# Editing a minibinder against an ASCH domain-containing protein

The target was an ASCH domain-containing protein from Caulobacteraceae.

Target sequence: MRDEDPIMLSVAPQYARAILAGIKGVELRRRAPRLQAGTRAWLYSTLPVGEVVAMLTIDKVVEAPLAELWGRYGPHTAIARPAFDAYFAGLDRGAALIIRDVQALKEPVSLQALREKGAFQPPQFYRRMGSDAPNALLNDSELHPAVQVAVG

Starting minibinder sequence: EPSDQELLDMVTNALTALEIEIASGDPSKVDDKKLANIKEFLDEVGATGKFPKDYAELLRKYNKAVELKNQ

The two are predicted to dock like this:
């Protein structure tokens, strides 16, 4: 039985740092992505960093009312309430991606390396990475041991 | 690109989560690497020079967490 192909997940550099540091265990999204529990994800730290910096596991996706998301997961989001409110403006529900098993890459993979064979574009939010994944992710990535992020 | 306020908010949020972790479990199981990483961010907040009262309070909470872990 084969695991589902990994995704690439894009986050802003400060939040990628927080994930790598073990202090951000929840990534928030306005709409629930369709992901199986245990989906593997390459963490892309967006420009100006522009690098894949880690592999992690999406433990699960929780879709819930905003009050529940903040109450359960707010301390694990690395943001303050005003930023949460702004991100979810116009909605009464959202999604939380619960993160575990964060493994930093020993050598981050630059956007230049990702584009070795053409115009690779990192996803705006996330994208499934099938057989067309950049070679730099398939062949040369070494990972540090997994670090857990305390979410509960 | 991230503002100094975003850095402060991130550290404040992290220390809240740490306090919850300690209160709900065994403090000795708090990950030492995580503590070191929080301290690095906290030092960055201090280096801004912009939040001296917030920095002092966050450092106090950090030191308390370290003390509880080591009991």
């Amino acid at each position: 039985m084969r695991d589902e192909d990994p995704i690439m997940l894009s986050v802003a550099p400060q939040y990628a740092r927080a994930i790598l540091a073990g202090i951000k265990g929840v990534e928030l999204r306005r709409r629930a992505p369709r992901l199986q529990a245990g989906t593997r994800a390459w963490l892309y730290s967006t420009l100006p960093v522009g690098e894949v910096v880690a592999m992690l596991t999406i433990d699960k996706v929780v879709e819930a009312p905003l009050a529940e998301l903040w109450g359960r997961y707010g301390p694990h989001t690395a943001i303050a309430r005003p930023a949460f409110d702004a991100y979810f403006a116009g909605l009464d529900r959202g999604a939380a991606l619960i993160i575990r098993d964060v493994q930093a890459l020993k050598e981050p993979v630059s956007l230049q390396a990702l584009r070795e064979k053409g115009a690779f574009q990192p996803p705006q939010f996330y994208r499934r990475m099938g057989s067309d994944a950049p070679n730099a992710l398939l062949n040369d990535s070494e990972l540090h041991p997994a670090v857990q992020v305390a979410v509960g | 690109e991230p503002s100094d306020q975003e850095l402060l908010d991130m550290v404040t949020n992290a220390l809240t989560a740490l306090e919850i972790e300690i209160a709900s479990g065994d403090p000795s199981k708090v990950d030492d690497k995580k503590l070191a990483n929080i301290k690095e961010f906290l030092d960055e907040v201090g280096a801004t020079g912009k939040f001296p009262k917030d920095y002092a309070e966050l450092l106090r909470k950090y030191n308390k967490a370290v003390e509880l872990k080591n009991q």

All structures, and all judgments of whether an edit strengthened, weakened or preserved binding, were computed rather than measured.

## Polar contacts on the two helices

Step 1, N37Y+E44A, was predicted to be highly unfavorable for binding, and the starting design remained the current lead. On binder helix 2, Asn37 had rested against target Ala21 and hydrogen-bonded to its backbone, while Glu44 had formed a salt bridge with target Arg17. The edits removed both the amide and the charge. The variant could not be placed reliably on the target, and either edit could have been responsible.

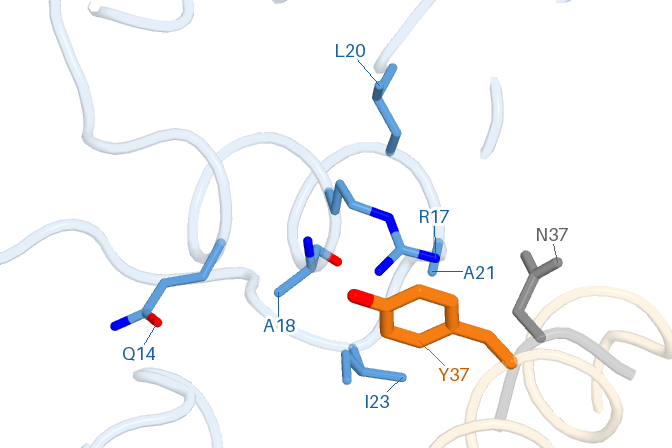
N37Y near target Arg17, Ala21 and Ile23, with the old side chain gray, the new one orange and target residues blue. Here and below, any dashes link polar atoms that lie close in one sampled model; the text follows the consensus of the predictions, so the two can differ.

In step 2, E1G+E44R gave a much weaker predicted binder than the current lead. Binder Glu1, in the N-terminal loop, had only grazed target Pro48. Arginine at binder position 44 put a positive charge where glutamate had paired with target Arg17. Repulsion was a plausible cause, though no dependable complex emerged and the edits were not separated.

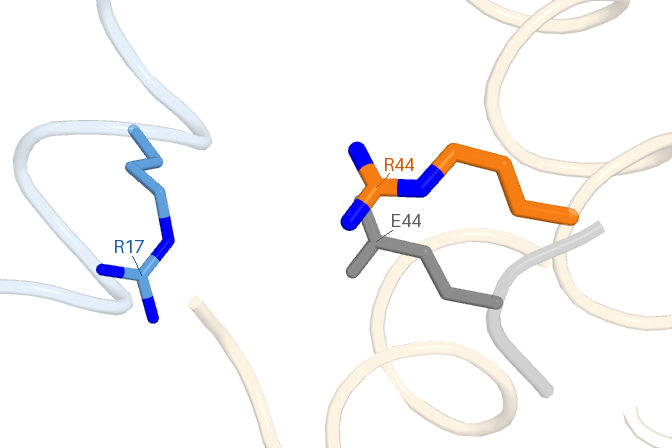
E44R and target Arg17.

With N13D in place in step 3, modelled binding was far weaker than for the current lead. Asn13, on binder helix 1, had hydrogen-bonded to the backbone of target Gly74, Ala78 and Ile79 and lain against Pro75 and Ala78. Aspartate has nearly the same shape, but is charged and cannot donate hydrogen bonds to backbone carbonyls. That difference probably explained why the variant found no convincing position.

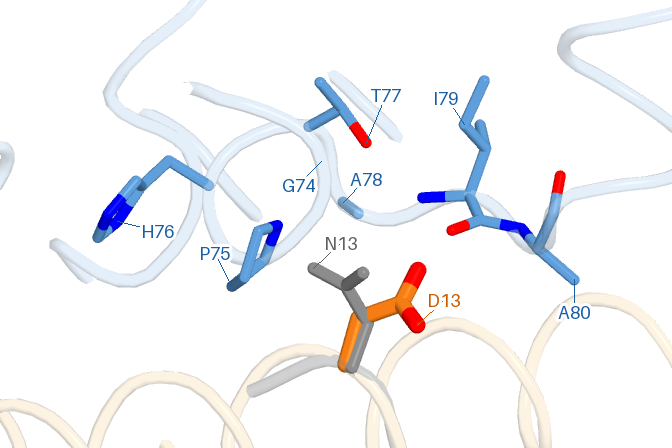
N13D, overlaid on the earlier design's pose, beside target Gly74, Pro75, Ala78 and Ile79.

## The connecting loop and helix 1

Step 4, D31E, seemed to diminish predicted affinity. Asp31, in the binder loop before helix 2, had brushed target Val147, whereas glutamate kept no stable contact. Binder Phe41 also lost its contact with target Ala21. Since the charge was unchanged, the longer side chain may have suited the loop less well.

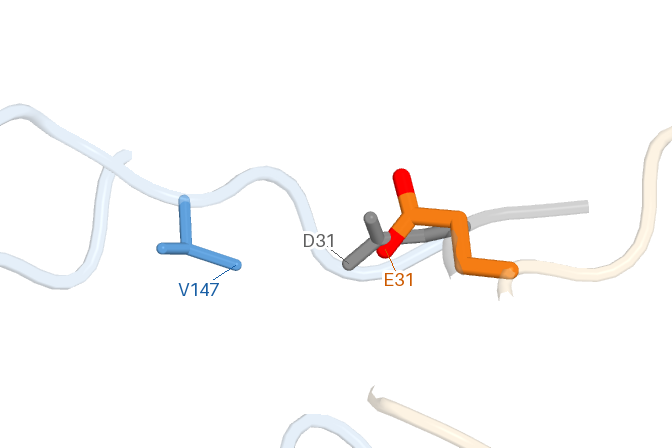
D31E and target Val147.

In step 5, the computed effect of E1D+N13K was a large drop in target engagement. Binder position 1 stayed acidic and had little contact to lose, so suspicion fell on position 13. A long, charged lysine probably could not reproduce asparagine's close fit to the target backbone, although there was no trustworthy bound model to inspect.

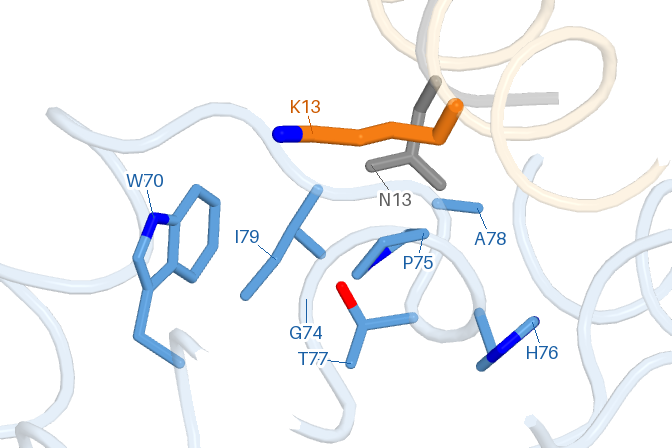
N13K with target Trp70 and the stretch from Gly74 to Ile79.

In step 6, the predicted interaction of the D4P variant gained strength over the current lead, and the edit was carried forward. Neither aspartate nor proline at binder position 4 made lasting contact with the target, so the contacts did not explain the gain. Proline often suits the first turn of a helix and may have steadied the start of helix 1. Binder Phe41 again lost touch with target Ala21, suggesting that this loss alone had not decided step 4.

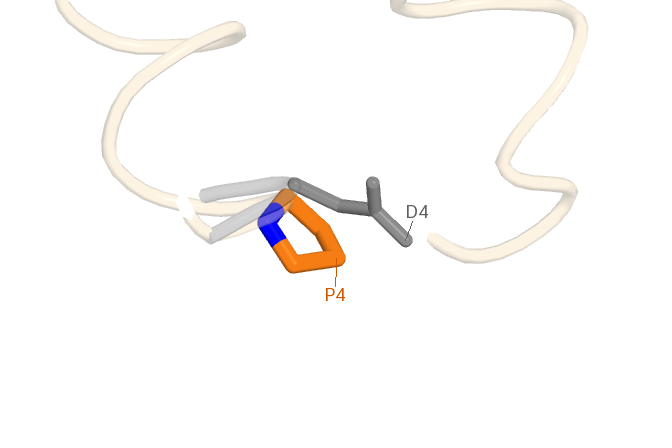
D4P on the binder, with no target residue near enough to be drawn.

## The nonpolar patch and its surroundings

Step 7, M10Q+F41L, was computed to be strongly unfavorable for binding. Met10 on binder helix 1 had lain against target Gln14, Tyr15 and Ala78, and Phe41 on binder helix 2 against target Arg17 and Ile23. One edit added polarity and the other removed an aromatic ring. Together they may have thinned the nonpolar cover over this patch, and the variant had no well-defined binding mode.

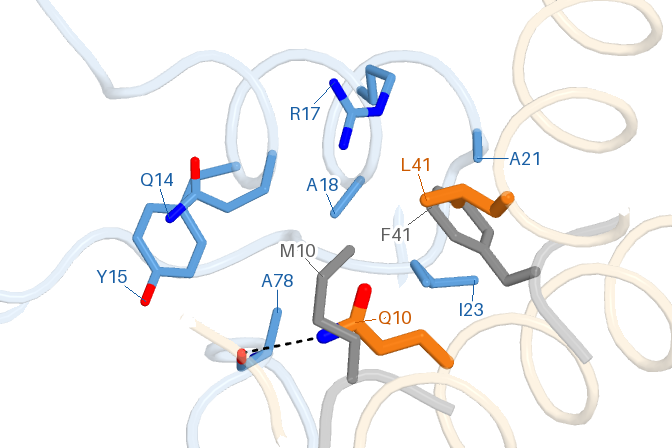
M10Q+F41L among target Gln14, Tyr15, Arg17, Ile23 and Ala78.

In step 8, D31A made a weaker predicted binder than the current lead. In that lead, binder Asp31 rested on target Val147, a contact alanine did not maintain. With both a longer and a shorter replacement faring worse, aspartate's combination of reach and polarity appeared to suit this loop.

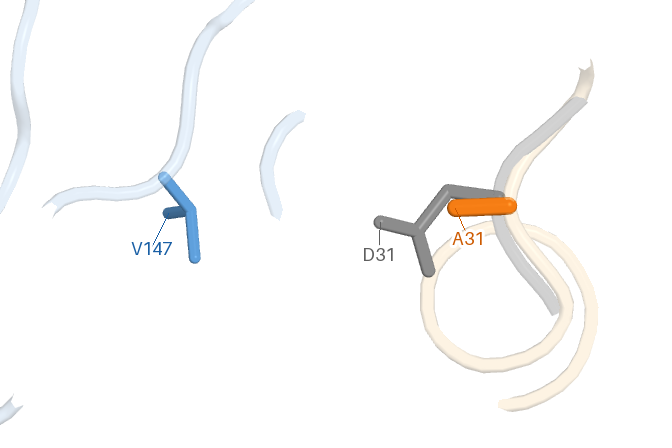
D31A and target Val147.

With N13D+I38L in place in step 9, predicted binding was much weaker, and the binder's placement was uncertain. Ile38 on binder helix 2 had contacted target Ile23, and leucine offered similar chemistry with different branching. N13D, which removed the backbone-binding amide, had already been very damaging alone, so little could be learned about the leucine.

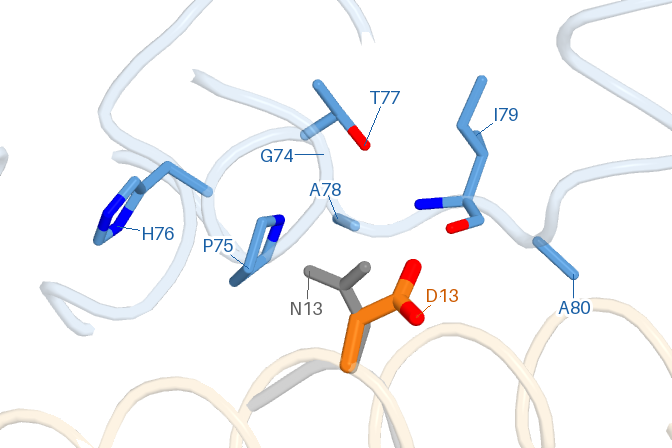
N13D, superposed on the earlier design's pose, with target Gly74 through Ala80.

Step 10, M10F+K34R, appeared to enhance computed affinity, and both edits joined D4P in the current lead. Binder Phe10 kept methionine's contacts with target Gln14, Tyr15 and Ala78 and added Ala18 and Ile23, consistent with a broad ring filling the patch more fully. On binder helix 2, Lys34 had leaned on target Val147. Arg34 instead met target Gly22 and hydrogen-bonded to the backbone of target Gln148, a role suited to its guanidinium group.

Elsewhere, binder Asp31 gained a hydrogen bond to the same residue's backbone, binder Glu21 reached target Ala150, and binder Phe41 regained target Ala21. Binder Asp9 loosened from target Ala80. Neither edit was tried alone, so the credit could not be divided.

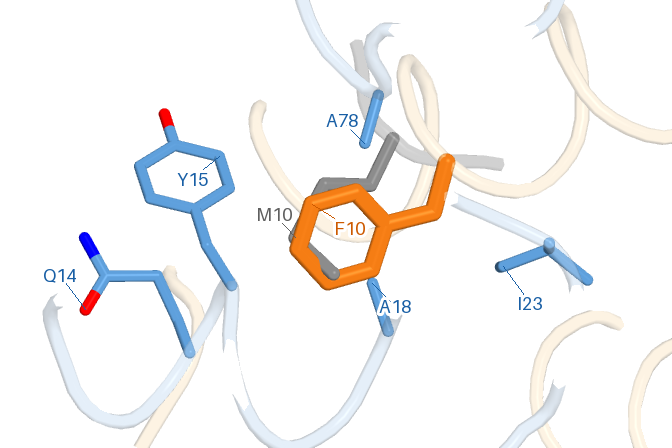
M10F with target Gln14, Tyr15, Ala18, Ile23 and Ala78.

## Around target Ala21 and Ala78

In step 11, N37Y sharply reduced modelled target engagement relative to the current lead. Tyrosine was probably too bulky for the spot where binder Asn37 had hydrogen-bonded to the backbone of target Ala21, and no reliable complex formed in the prediction. This edit might therefore have accounted for step 1 without any help from E44A.

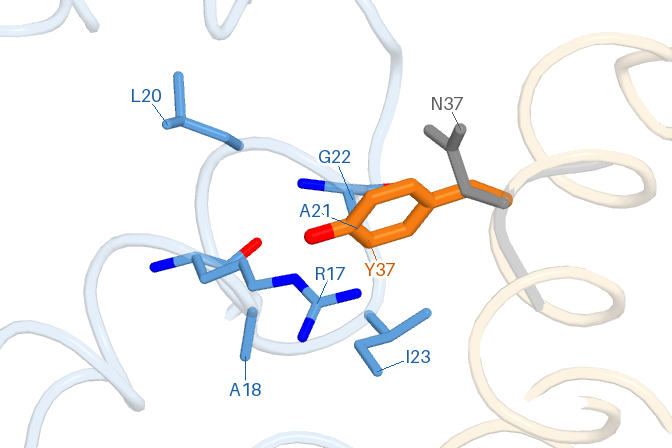
N37Y, overlaid on the earlier design's pose, near target Leu20, Ala21 and Gly22.

In step 12, the D9A variant kept about the predicted strength of the current lead and was not carried forward. Asp9 on binder helix 1 had only skimmed target Ala78 and Ala80, while alanine settled against target Ile79 and Ala80. The charge seemed dispensable, and the small nonpolar contacts brought no clear gain.

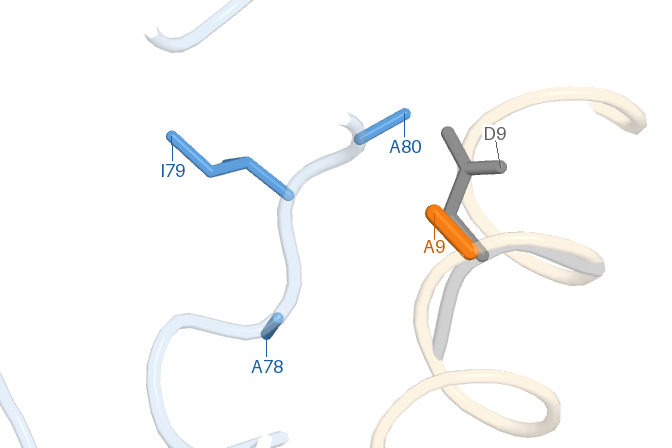
D9A beside target Ala78, Ile79 and Ala80.

Step 13, N13E+R34K, was predicted to be very unfavorable for binding and yielded no credible docking. Binder Asn13 had been hydrogen-bonded to the backbone of target Ala78 and Ile79, and binder Arg34 to that of target Gln148. Glutamate, like aspartate, lacks the amide donor. Because earlier leads had tolerated lysine at position 34, N13E was the likelier main cause.

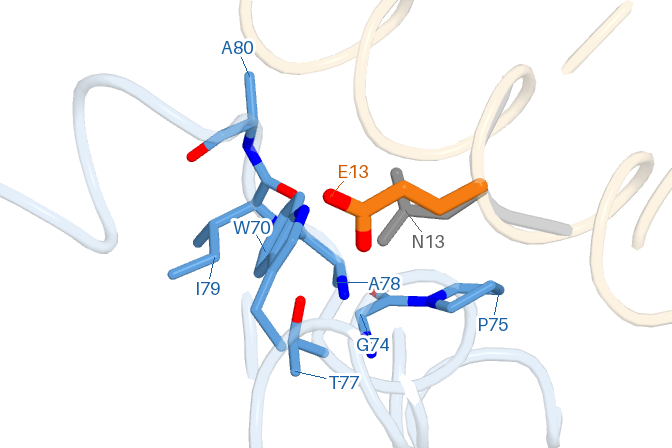
N13E, superposed on the earlier design's pose, near target Gly74, Pro75, Ala78 and Ile79.

## Along the target's C-terminal segment

In step 14, K33F produced a far weaker predicted binder than the current lead. Lys33, early in binder helix 2, had lain against target Val147. A ring might seem a good partner for valine, yet the variant could not be positioned with confidence. Lysine may have fitted because its flexible chain can touch a nonpolar surface while its charge stays in water.

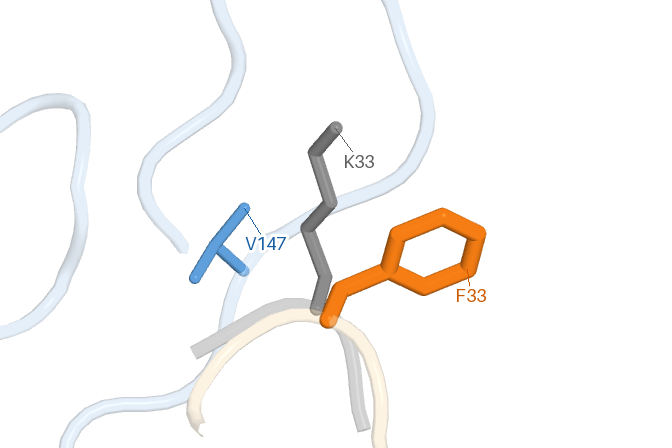
K33F, overlaid on the earlier design's pose, beside target Val147.

With E21W in place in step 15, computed binding was far weaker than for the current lead. Glu21 on binder helix 1 had touched target Ala150. Tryptophan may have crowded this segment, or the lost charge may have mattered, but the modelled complex was too uncertain to tell.

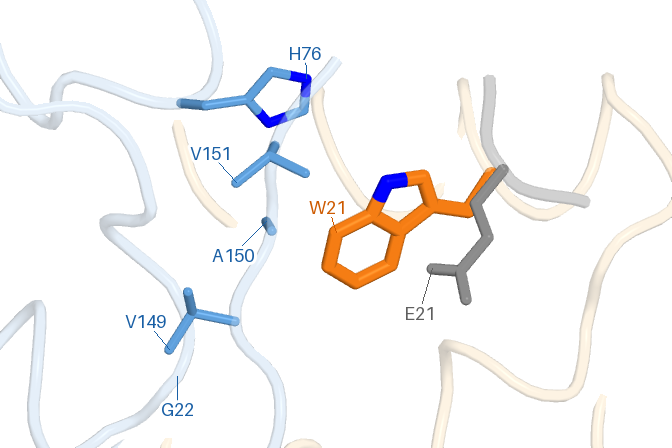
E21W near target Gly22, His76, Val149, Ala150 and Val151.

Step 16, R34L+N37P, seemed to diminish predicted affinity severely, leaving no clear bound arrangement. Neither new side chain could replace the hydrogen bonds from binder Arg34 and Asn37 to the backbone of target Gln148 and Ala21. Proline within helix 2 may also have distorted it, unlike proline at the start of helix 1.

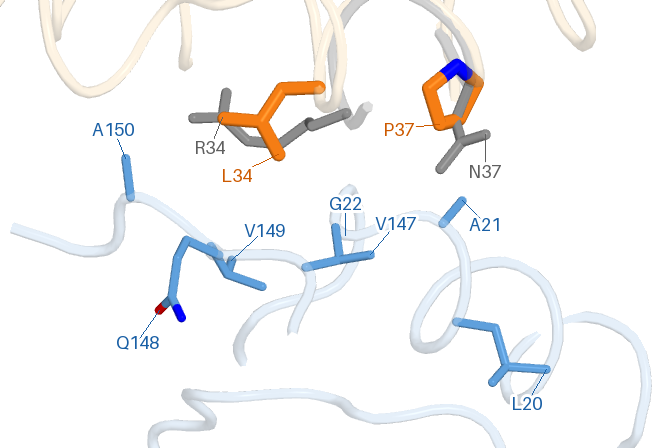
R34L+N37P, superposed on the earlier design's pose, with target Ala21, Gly22, Val147 and Gln148.

## The whole interface

The best design was D4P+M10F+K34R. It was predicted to bind far better than the starting design, with a confidently modelled interface.

Final sequence: EPSPQELLDFVTNALTALEIEIASGDPSKVDDKRLANIKEFLDEVGATGKFPKDYAELLRKYNKAVELKNQ

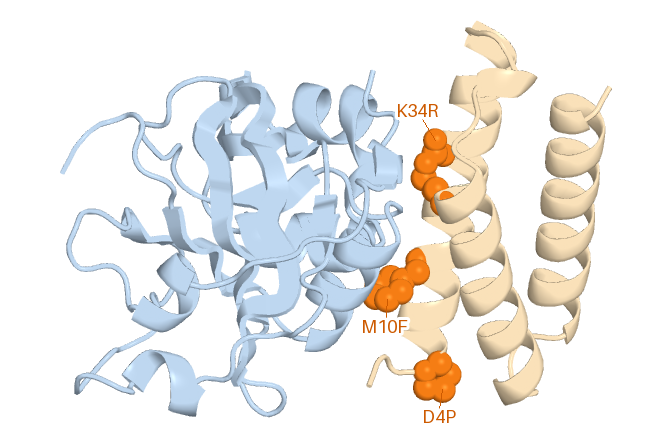
The final complex, with the target pale blue, the binder pale orange and the side chains changed by D4P+M10F+K34R as orange spheres.

The predictions favored a binder that paired hydrogen bonds to the target backbone with nonpolar cover around target Ile23. The clearest preferences were for compact amides: binder Asn13 against target Ala78 and Ile79, and binder Asn37 against target Ala21. Binder Phe10, Ala14, Ile38 and Phe41 supplied the cover. An aromatic ring at binder position 10 was favored together with arginine at 34, which joined Asp31 in holding the backbone of target Gln148. An acid at binder position 44, facing target Arg17, looked worth keeping, though it was never edited alone. Proline helped at binder position 4, and position 9 accepted aspartate or alanine.

On the binder, the predictions argued against a charge at position 13, bulky aromatics at 21, 33 or 37, and glutamate or alanine at 31. They also disfavored paired edits that reduced the nonpolar surface at 10 and 41 or removed the hydrogen-bond donors at 34 and 37.